User: The target is a four helix bundle protein from the Microgenomates group.

Target sequence: MYNLEKRLEKFFERIIKLCKKCPITPITKRIIPQLVASGGSVPANWAEATEAMSKKDFIKSTKICRKEAKESKVWLKGLKIAVNSSDPEFDLLIQEANELTYILTSILTKTDTK

Starting nanobody, numbered sequentially along the chain: EVQLVESGGGLVQPGGSLTLSCAASGFAVSINVMAWYRQAPGKKRELVAGILEDGTTRYMDSVKGRFTISRDNAKNSVYLQMNSLRAEDTAVYYCATSILDLIGFRVTYQDLWGQGTLVTVSS

Predicted starting complex, target first:
């Protein structure tokens, strides 16, 4: 089966690498910590979901994981503007956040029906 | 000194194939995220495909299964193999990256774009 855990960990790794390349300005220093926090929360909440002791806890942690993926997209768009950069990783990570959101939504839909 | 040069564009019939090349000089493609973008007349430039430093590839949905991005570190080049071409693939294709550089004791992004290569898919 597709290794979602590894993909979410890679999402966070890519965010870290991108942030390391960004210059620190009054604007980026406000955005970068938010993006790192939301990006890290994605794999962290999935890790919690896979160790859930109830269906209710699994749904809660998975919903937070999805919320954090959506939030990361917001910060990525903001950081792209703030850095004024054409680094393709911005667009690639925004697309990954969208794909992760769809994957997590599908998981929630299937879980809700059972 | 630092540049990207695209080549391989041309006129092709629907269903045909083309290979685009992007030759880099002054920096290594292996340590940067490299991507292909395209811009059709009257439209905004859009991401097509990317290749990460570790070789991981990513594609927009409109080209998945038809296009393949690859990298040759020895030739310091990135390629886009385009198969099953459609009229909507007609665009100027650009190779792009961003590198970190020191300018006046400051670390800054230097955005690099090639001049573009025209792909025309005509019935």
């Amino acid at each position: 089966m597709y290794n979602l855990e590894k993909r979410l960990e890679k999402f966070f790794e890519r965010i870290i690498k991108l942030c390391k390349k960004c210059p620190i300005t009054p604007i980026t220093k406000r955005i970068i910590p938010q993006l790192v926090a939301s990006g890290g929360s994605v794999p962290a909440n999935w890790a919690e979901a896979t160790e859930a002791m109830s269906k209710k806890d699994f749904i809660k942690s998975t919903k937070i994981c999805r919320k954090e993926a959506k939030e990361s997209k917001v910060w990525l768009k903001g950081l792209k503007i703030a850095v004024n950069s054409s680094d393709p990783e911005f667009d690639l990570l925004i697309q990954e956040a969208n794909e992760l959101t769809y994957i997590l939504t599908s998981i929630l839909t299937k879980t809700d029906t059972k | 000194e630092v540049q990207l040069v695209e080549s391989g564009g041309g006129l092709v019939q629907p269903g045909g194939s083309l290979t685009l090349s992007c030759a880099a000089s002054g920096f290594a493609v292996s340590i940067n995220v490299m991507a292909w973008y395209r811009q059709a007349p009257g439209k905004k430039r859009e991401l097509v495909a990317g290749i990460l430093e570790d070789g991981t590839t990513r594609y927009m949905d409109s080209v998945k299964g038809r296009f393949t991005i690859s990298r040759d570190n020895a030739k310091n080049s990135v390629y886009l193999q385009m198969n099953s071409l459609r009229a909507e693939d007609t665009a100027v294709y650009y190779c792009a990256t961003s590198i970190l550089d020191l300018i006046g004791f400051r670390v800054t992004y230097q955005d690099l774009w090639g001049q573009g290569t025209l792909v025309t898919v005509s019935s």

Advisor: Every structure and binding outcome here is predicted, not measured.

User: What do Asp54Gly, Tyr109Ala and Asp111Leu do to the binder?

Advisor: The variant is expected to be a weaker binder, so the starting design remains the parent sequence. In the parent, Asp54 in CDR2 forms a salt bridge with target Lys10. In CDR3, Tyr109 rests against target Lys21, Val83, Ser85 and Asp87, while Asp111 hydrogen bonds to target Ser86. The swaps remove both carboxylates and the ring, but the variant has no reliable pose and none can be singled out.

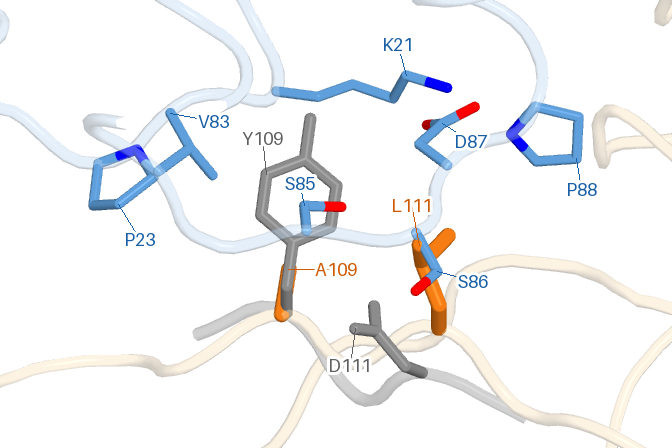
Tyr109Ala and Asp111Leu overlaid on the parent's pose, with old side chains gray, new ones orange and target residues, including Lys21, Ser86 and Asp87, blue. Throughout, dashed lines are the polar contacts of just the one model drawn; the description keeps to bonds found in a majority of the models.

User: How does Phe105Gly fare?

Advisor: It brings a predicted gain and joins the parent sequence. Neither residue at this CDR3 position keeps a steady contact with the target, so contacts do not explain the result. Glycine may let the loop bend more favorably.

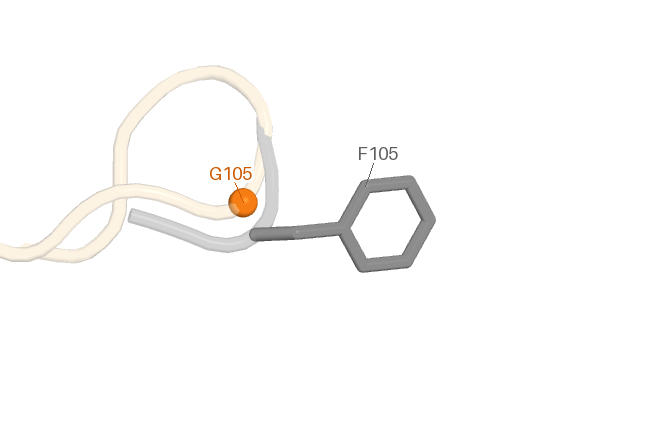
Phe105Gly, with no target residue near enough to draw.

User: What about Ser98Pro, Tyr109Gly and Asp111Asn?

Advisor: They are expected to reduce affinity sharply and are dropped. The parent's Ser98, Tyr109 and Asp111 all engage the target loop from Ser85 to Asp87. No dependable pose emerges for the variant, but losing a hydroxyl, a ring and a charge together probably undermines that patch.

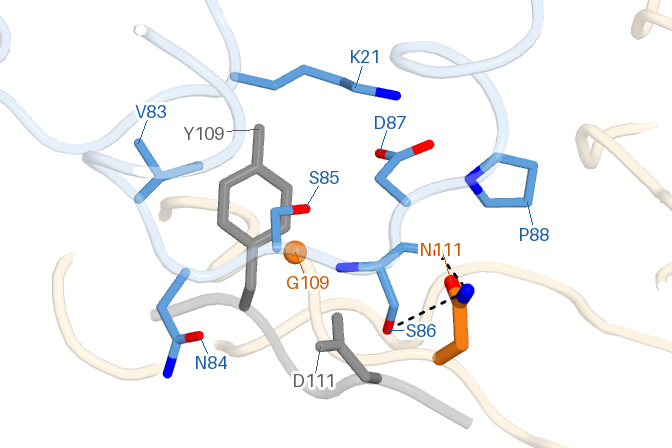
Tyr109Gly and Asp111Asn beside target Lys21 and Val83 through Pro88.

User: And Ser98Arg alone?

Advisor: This is expected to be a much stronger binder, and it becomes the parent sequence. Like serine, Arg98 hydrogen bonds to target Ser85 and lies against Asp87, while binder Leu100 and Tyr109 lose some packing. Those contacts do not account for the gain, though a positive charge near the acidic target Asp87 may help.

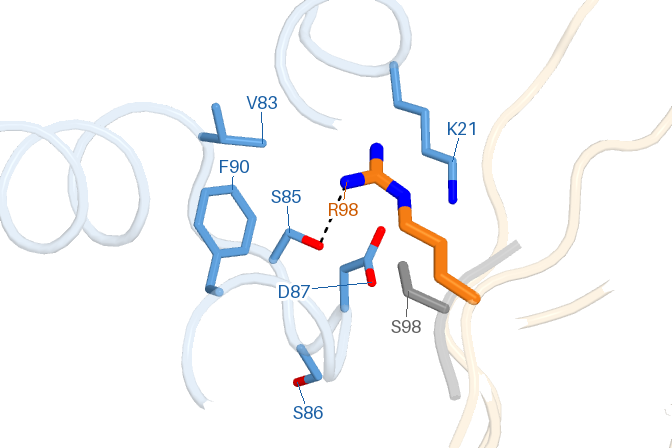
Ser98Arg among target Lys21, Ser85 and Asp87.

User: The next round combines Arg98Ala, Ile103Thr and Asp111Thr. What happens?

Advisor: The result is a predicted loss, and the parent stays. Ala98 still touches target Asp87 but loses the hydrogen bond to Ser85. Thr111 keeps only the bond to the backbone of target Ser86, and binder Trp113 stops packing on that serine. Position 103 has no lasting contact either way, so a looser hold on the target loop is the likelier cause.

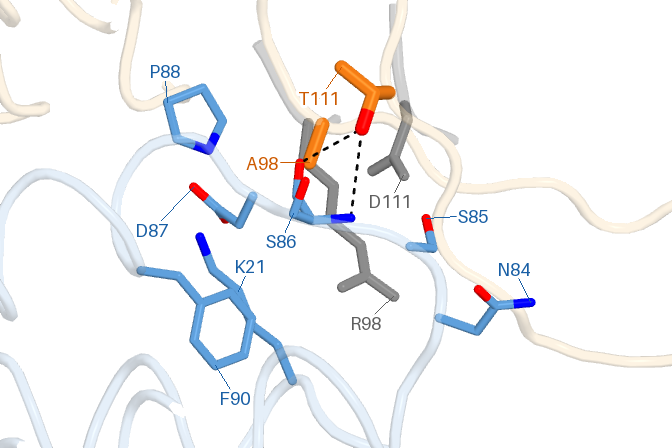
Arg98Ala and Asp111Thr facing target Ser85, Ser86 and Asp87.

User: What comes of Ile99Pro, Asp101Leu and Thr108Val?

Advisor: Together they are expected to enhance affinity, and all are carried forward. None of these CDR3 positions steadily touches the target, before or after. However, binder Arg98 gains a salt bridge with target Asp87 and a hydrogen bond to the backbone of target Lys21, and binder Asp111 adds a bond to target Ser86. The swaps may shape the loop so that their neighbors reach better.

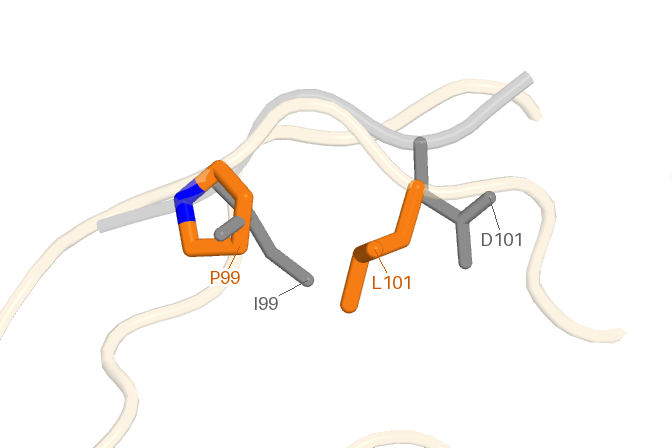
Ile99Pro and Asp101Leu, with no target residue within drawing range.

User: How about Asp54His?

Advisor: It is expected to reduce affinity, so Asp54 stays. Histidine only grazes target Lys10 and Lys17. The salt bridge to Lys10 disappears, as does binder Thr56's hydrogen bond to it, suggesting that the carboxylate holds this lysine where both can reach it.

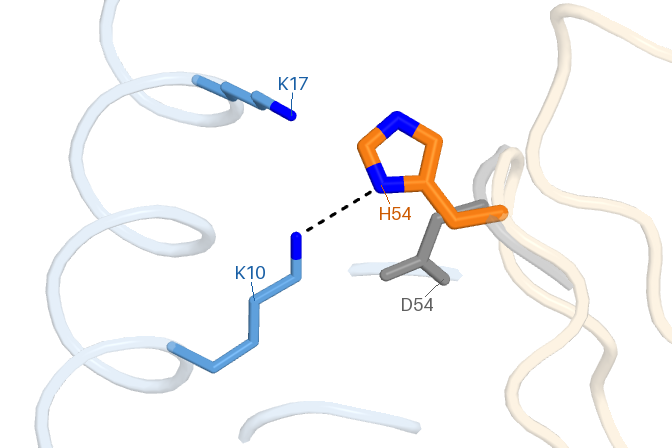
Asp54His near target Lys10 and Lys17.

User: What if Glu53Met, Asp54Gln and Arg98Tyr come together?

Advisor: A large predicted loss rules them out. In the parent, these positions form salt bridges with target Lys17, Lys10 and Asp87, respectively. Neutral replacements cannot supply those charge pairs, a plausible cause, although the variant cannot be placed with confidence.

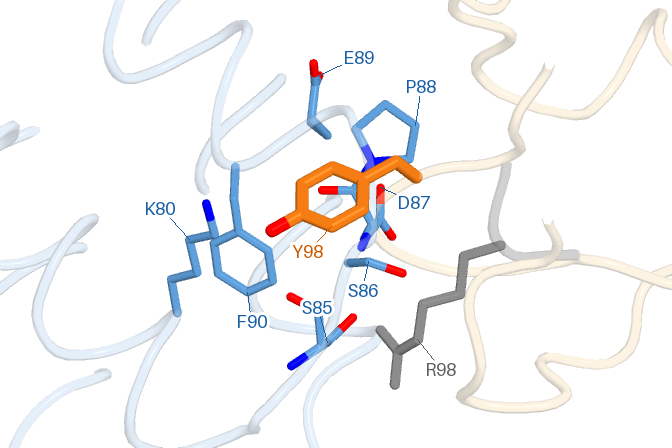
Arg98Tyr overlaid on the parent's pose, by target Lys80 and Ser85 through Phe90.

User: What does Glu53Asp do?

Advisor: Predicted affinity is essentially unchanged, and the parent keeps Glu53. The shorter aspartate only brushes target Lys17, where glutamate forms a salt bridge, so that bridge seems to contribute little.

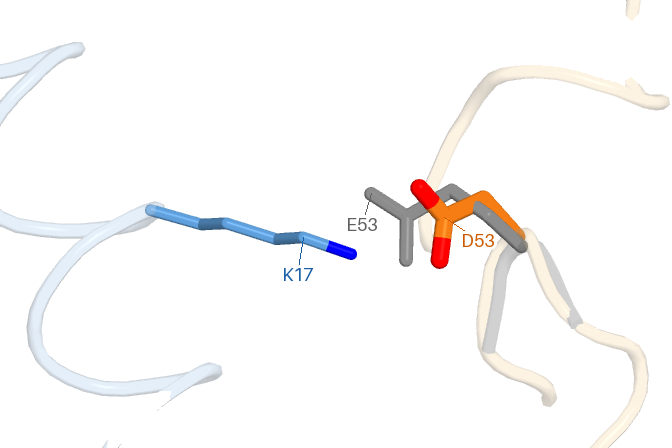
Glu53Asp next to target Lys17.

User: And a round with Arg98Ser, Leu100Val and Val107Arg?

Advisor: This variant is expected to be a stronger binder and becomes the parent sequence. Ser98 gives up the salt bridge with target Asp87 but bonds to that residue's backbone, and its own backbone bonds to target Lys21. Val100 packs against the same lysine, whereas Leu100 has no steady contact in the parent. Position 107 remains unengaged.

Elsewhere, binder Val33 meets target Glu89, the backbone of binder Tyr59 bonds to target Gln95, and some like-charge encounters ease. Since arginine alone outranks serine at 98 earlier, the gain belongs to the combination, perhaps through a shift in seating.

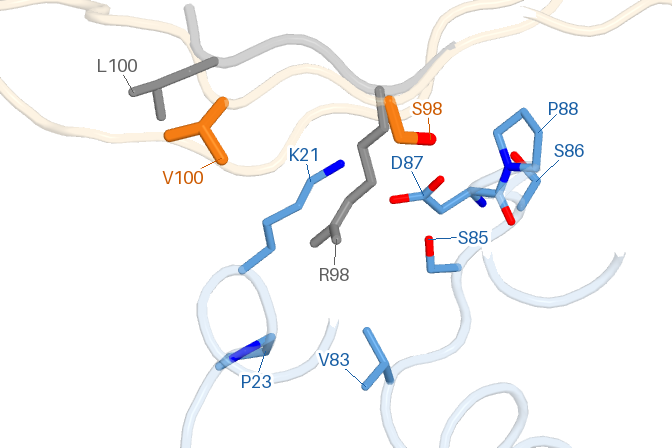
Arg98Ser and Leu100Val with target Lys21, Pro23 and Asp87.

User: Where do Asp54Gln, Thr97Ile and Ser98Gln lead?

Advisor: They give a large predicted loss and are discarded. The parent's Asp54 pairs with target Lys10, Thr97 skims target Pro88, and Ser98 bonds to target Lys21 and Asp87. Lost charge and added bulk could both matter, but there is no trustworthy pose to check.

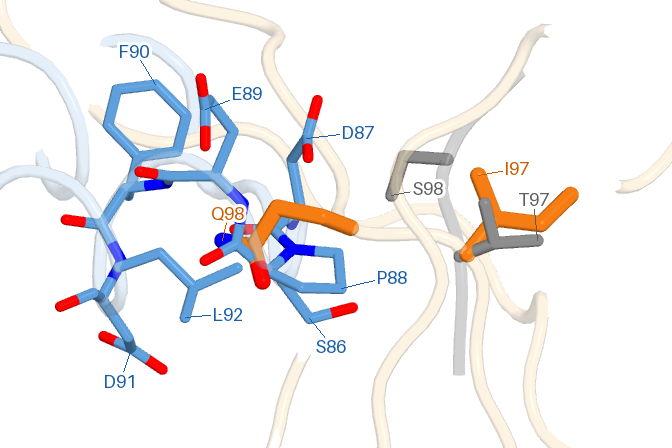
Ser98Gln and Thr97Ile overlaid on the parent's pose, beside target Ser86 through Leu92.

User: What about Val33Thr, Thr97Ile and Asp111Ser?

Advisor: This is expected to be a much weaker binder, so the parent stands. In CDR1, polar Thr33 loses valine's packing on target Glu89. Ser111 still bonds to target Ser86 but lets go of Ser85, while position 97 hardly touches target Pro88 either way. Binder Ser98 also loses its hydrogen bonds, so the damage appears spread out.

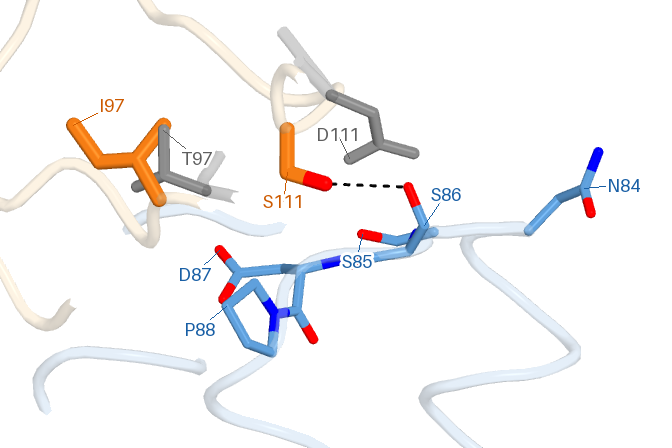
Asp111Ser and Thr97Ile along target Asn84 through Pro88.

User: How does Ser98Phe compare?

Advisor: It is expected to reduce affinity greatly, and Ser98 is retained. Phenylalanine leans on target Asp87 without serine's hydrogen bonds. Binder Val33, Tyr59 and Val100 lose contacts too, suggesting that the bulky nonpolar ring displaces the nanobody without offering a polar bond in return.

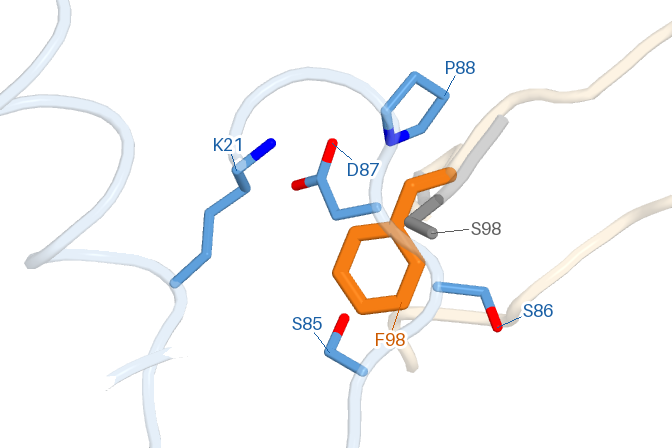
Ser98Phe amid target Lys21 and Ser85 through Pro88.

User: What follows from Glu53Asp, Arg58Trp and Thr97Tyr?

Advisor: The predicted loss is large, and none is kept. Trp58 trades arginine's salt bridge with target Glu96 for packing on target Leu92 and Gln95 and a hydrogen bond to Glu99. Asp53 gains a bridge to target Lys17, and Tyr97, like threonine, only skims target Pro88. Binder Tyr59 and Ser98 lose their hydrogen bonds, so the larger rings may disturb the fit despite the new contacts.

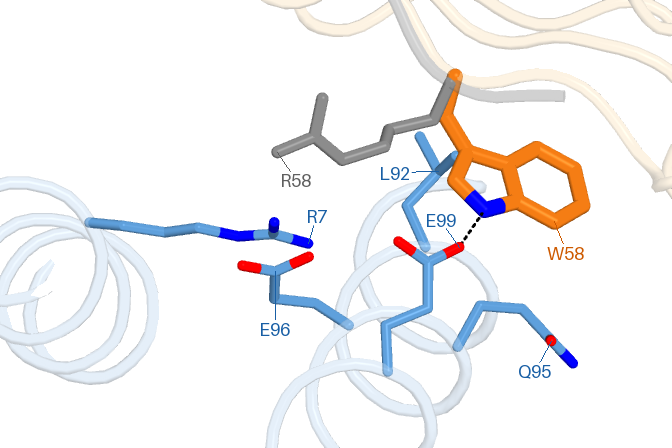
Arg58Trp with target Arg7, Leu92, Gln95, Glu96 and Glu99.

User: And Leu52Glu?

Advisor: The variant is expected to be a far weaker binder and is set aside. Leu52 in CDR2 packs against target Arg14. Glutamate keeps that contact and adds a salt bridge, but also approaches the negative target Glu89, while binder Arg58 ends up near the positive Arg14. These repulsions, with hydrogen bonds lost at binder Tyr59 and Ser98, probably outweigh the new pair.

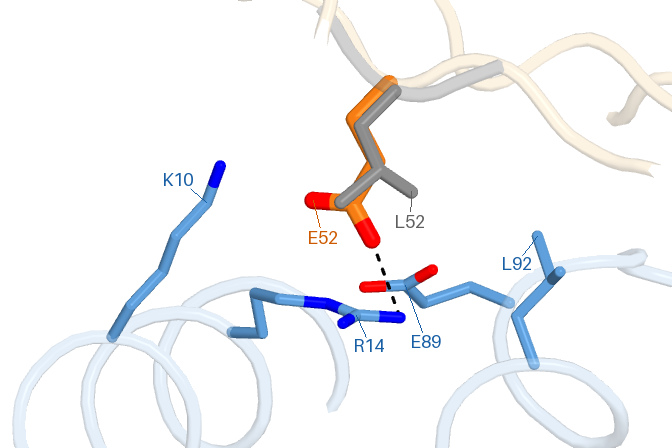
Leu52Glu among target Lys10, Arg14, Glu89 and Leu92.

User: What is the effect of Gly50Ser?

Advisor: A steep predicted loss leaves glycine in place. Gly50 scarcely meets target Leu92, whereas serine presses against it. Framework residue Tyr37 loses its packing on target Pro88 and Asp91, and binder Leu47 also leaves Asp91. Even a small side chain here may wedge the surfaces apart.

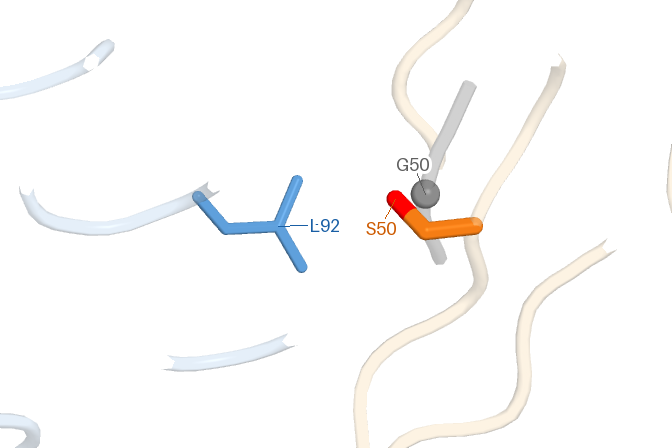
Gly50Ser beside target Leu92.

User: How does Glu53Asp behave in the current parent?

Advisor: It is predicted to be about neutral and is not adopted. This time glutamate has no steady contact and aspartate forms the bridge to target Lys17, again implying that this pair matters little.

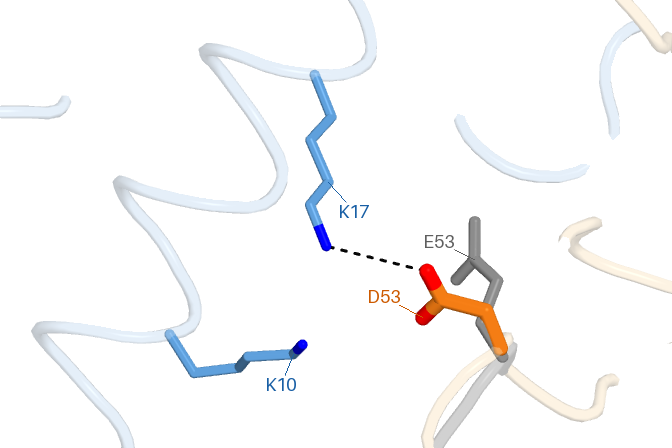
Glu53Asp with target Lys10 and Lys17.

User: What about Leu52Asp?

Advisor: That swap is expected to reduce affinity, so Leu52 remains. Aspartate abandons the packing on target Arg14 for a salt bridge with Lys10. Binder Arg58 loses its bridge to target Glu96 and sits near the like charges of target Lys10 and Arg14. Both acids at 52 seem to upset the surrounding charge network.

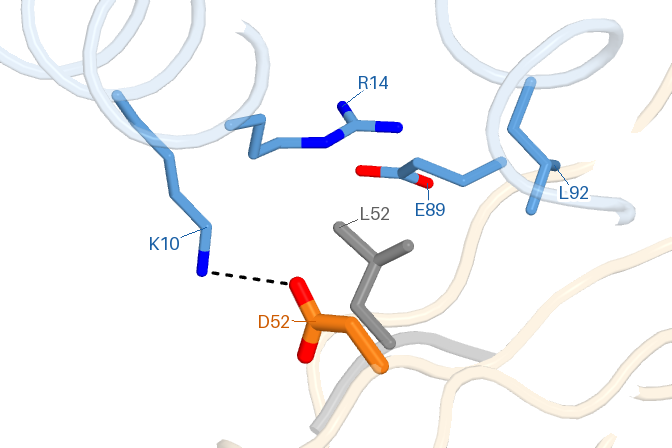
Leu52Asp near target Lys10, Arg14, Glu89 and Leu92.

User: Which design ranks highest, and what does this target want?

Advisor: The best carries Ile99Pro, Leu100Val, Asp101Leu, Phe105Gly, Val107Arg and Thr108Val, and is expected to be a much stronger binder than the start.

Its sequence: EVQLVESGGGLVQPGGSLTLSCAASGFAVSINVMAWYRQAPGKKRELVAGILEDGTTRYMDSVKGRFTISRDNAKNSVYLQMNSLRAEDTAVYYCATSPVLLIGGRRVYQDLWGQGTLVTVSS

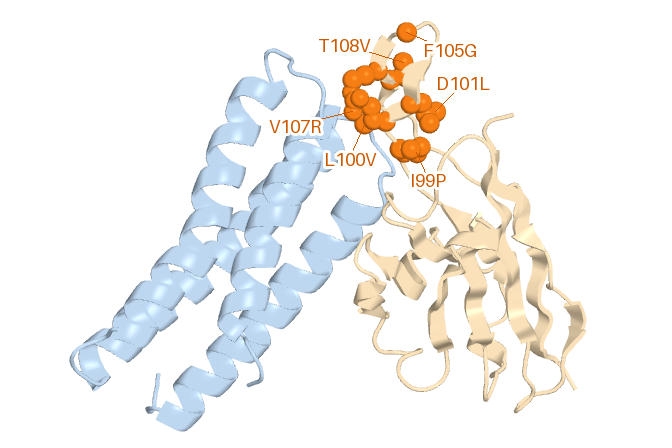
The whole final complex, with the target pale blue, the binder pale orange and side chains that differ from the start as orange spheres.

The predictions favor a CDR3 that grips target Lys21 and the Ser85 to Asp87 loop. That means serine or arginine at binder position 98, depending on its neighbors, along with nonpolar Val100, aromatic Tyr109 and acidic Asp111, though these last three are tested only in combinations. Loop residues outside the interface, such as Gly105, also count.

Against the target helices, they favor binder Asp54 for target Lys10, nonpolar Leu52 on target Arg14, and probably Arg58 for target Glu96. Gly50 appears to leave room for binder Tyr37 and Leu47 to settle on target Pro88, Asp91 and Leu92, while position 53 accepts either acid. They disfavor acids at 52, added bulk at 50, aromatic rings at 98 and loss of the charge at 54.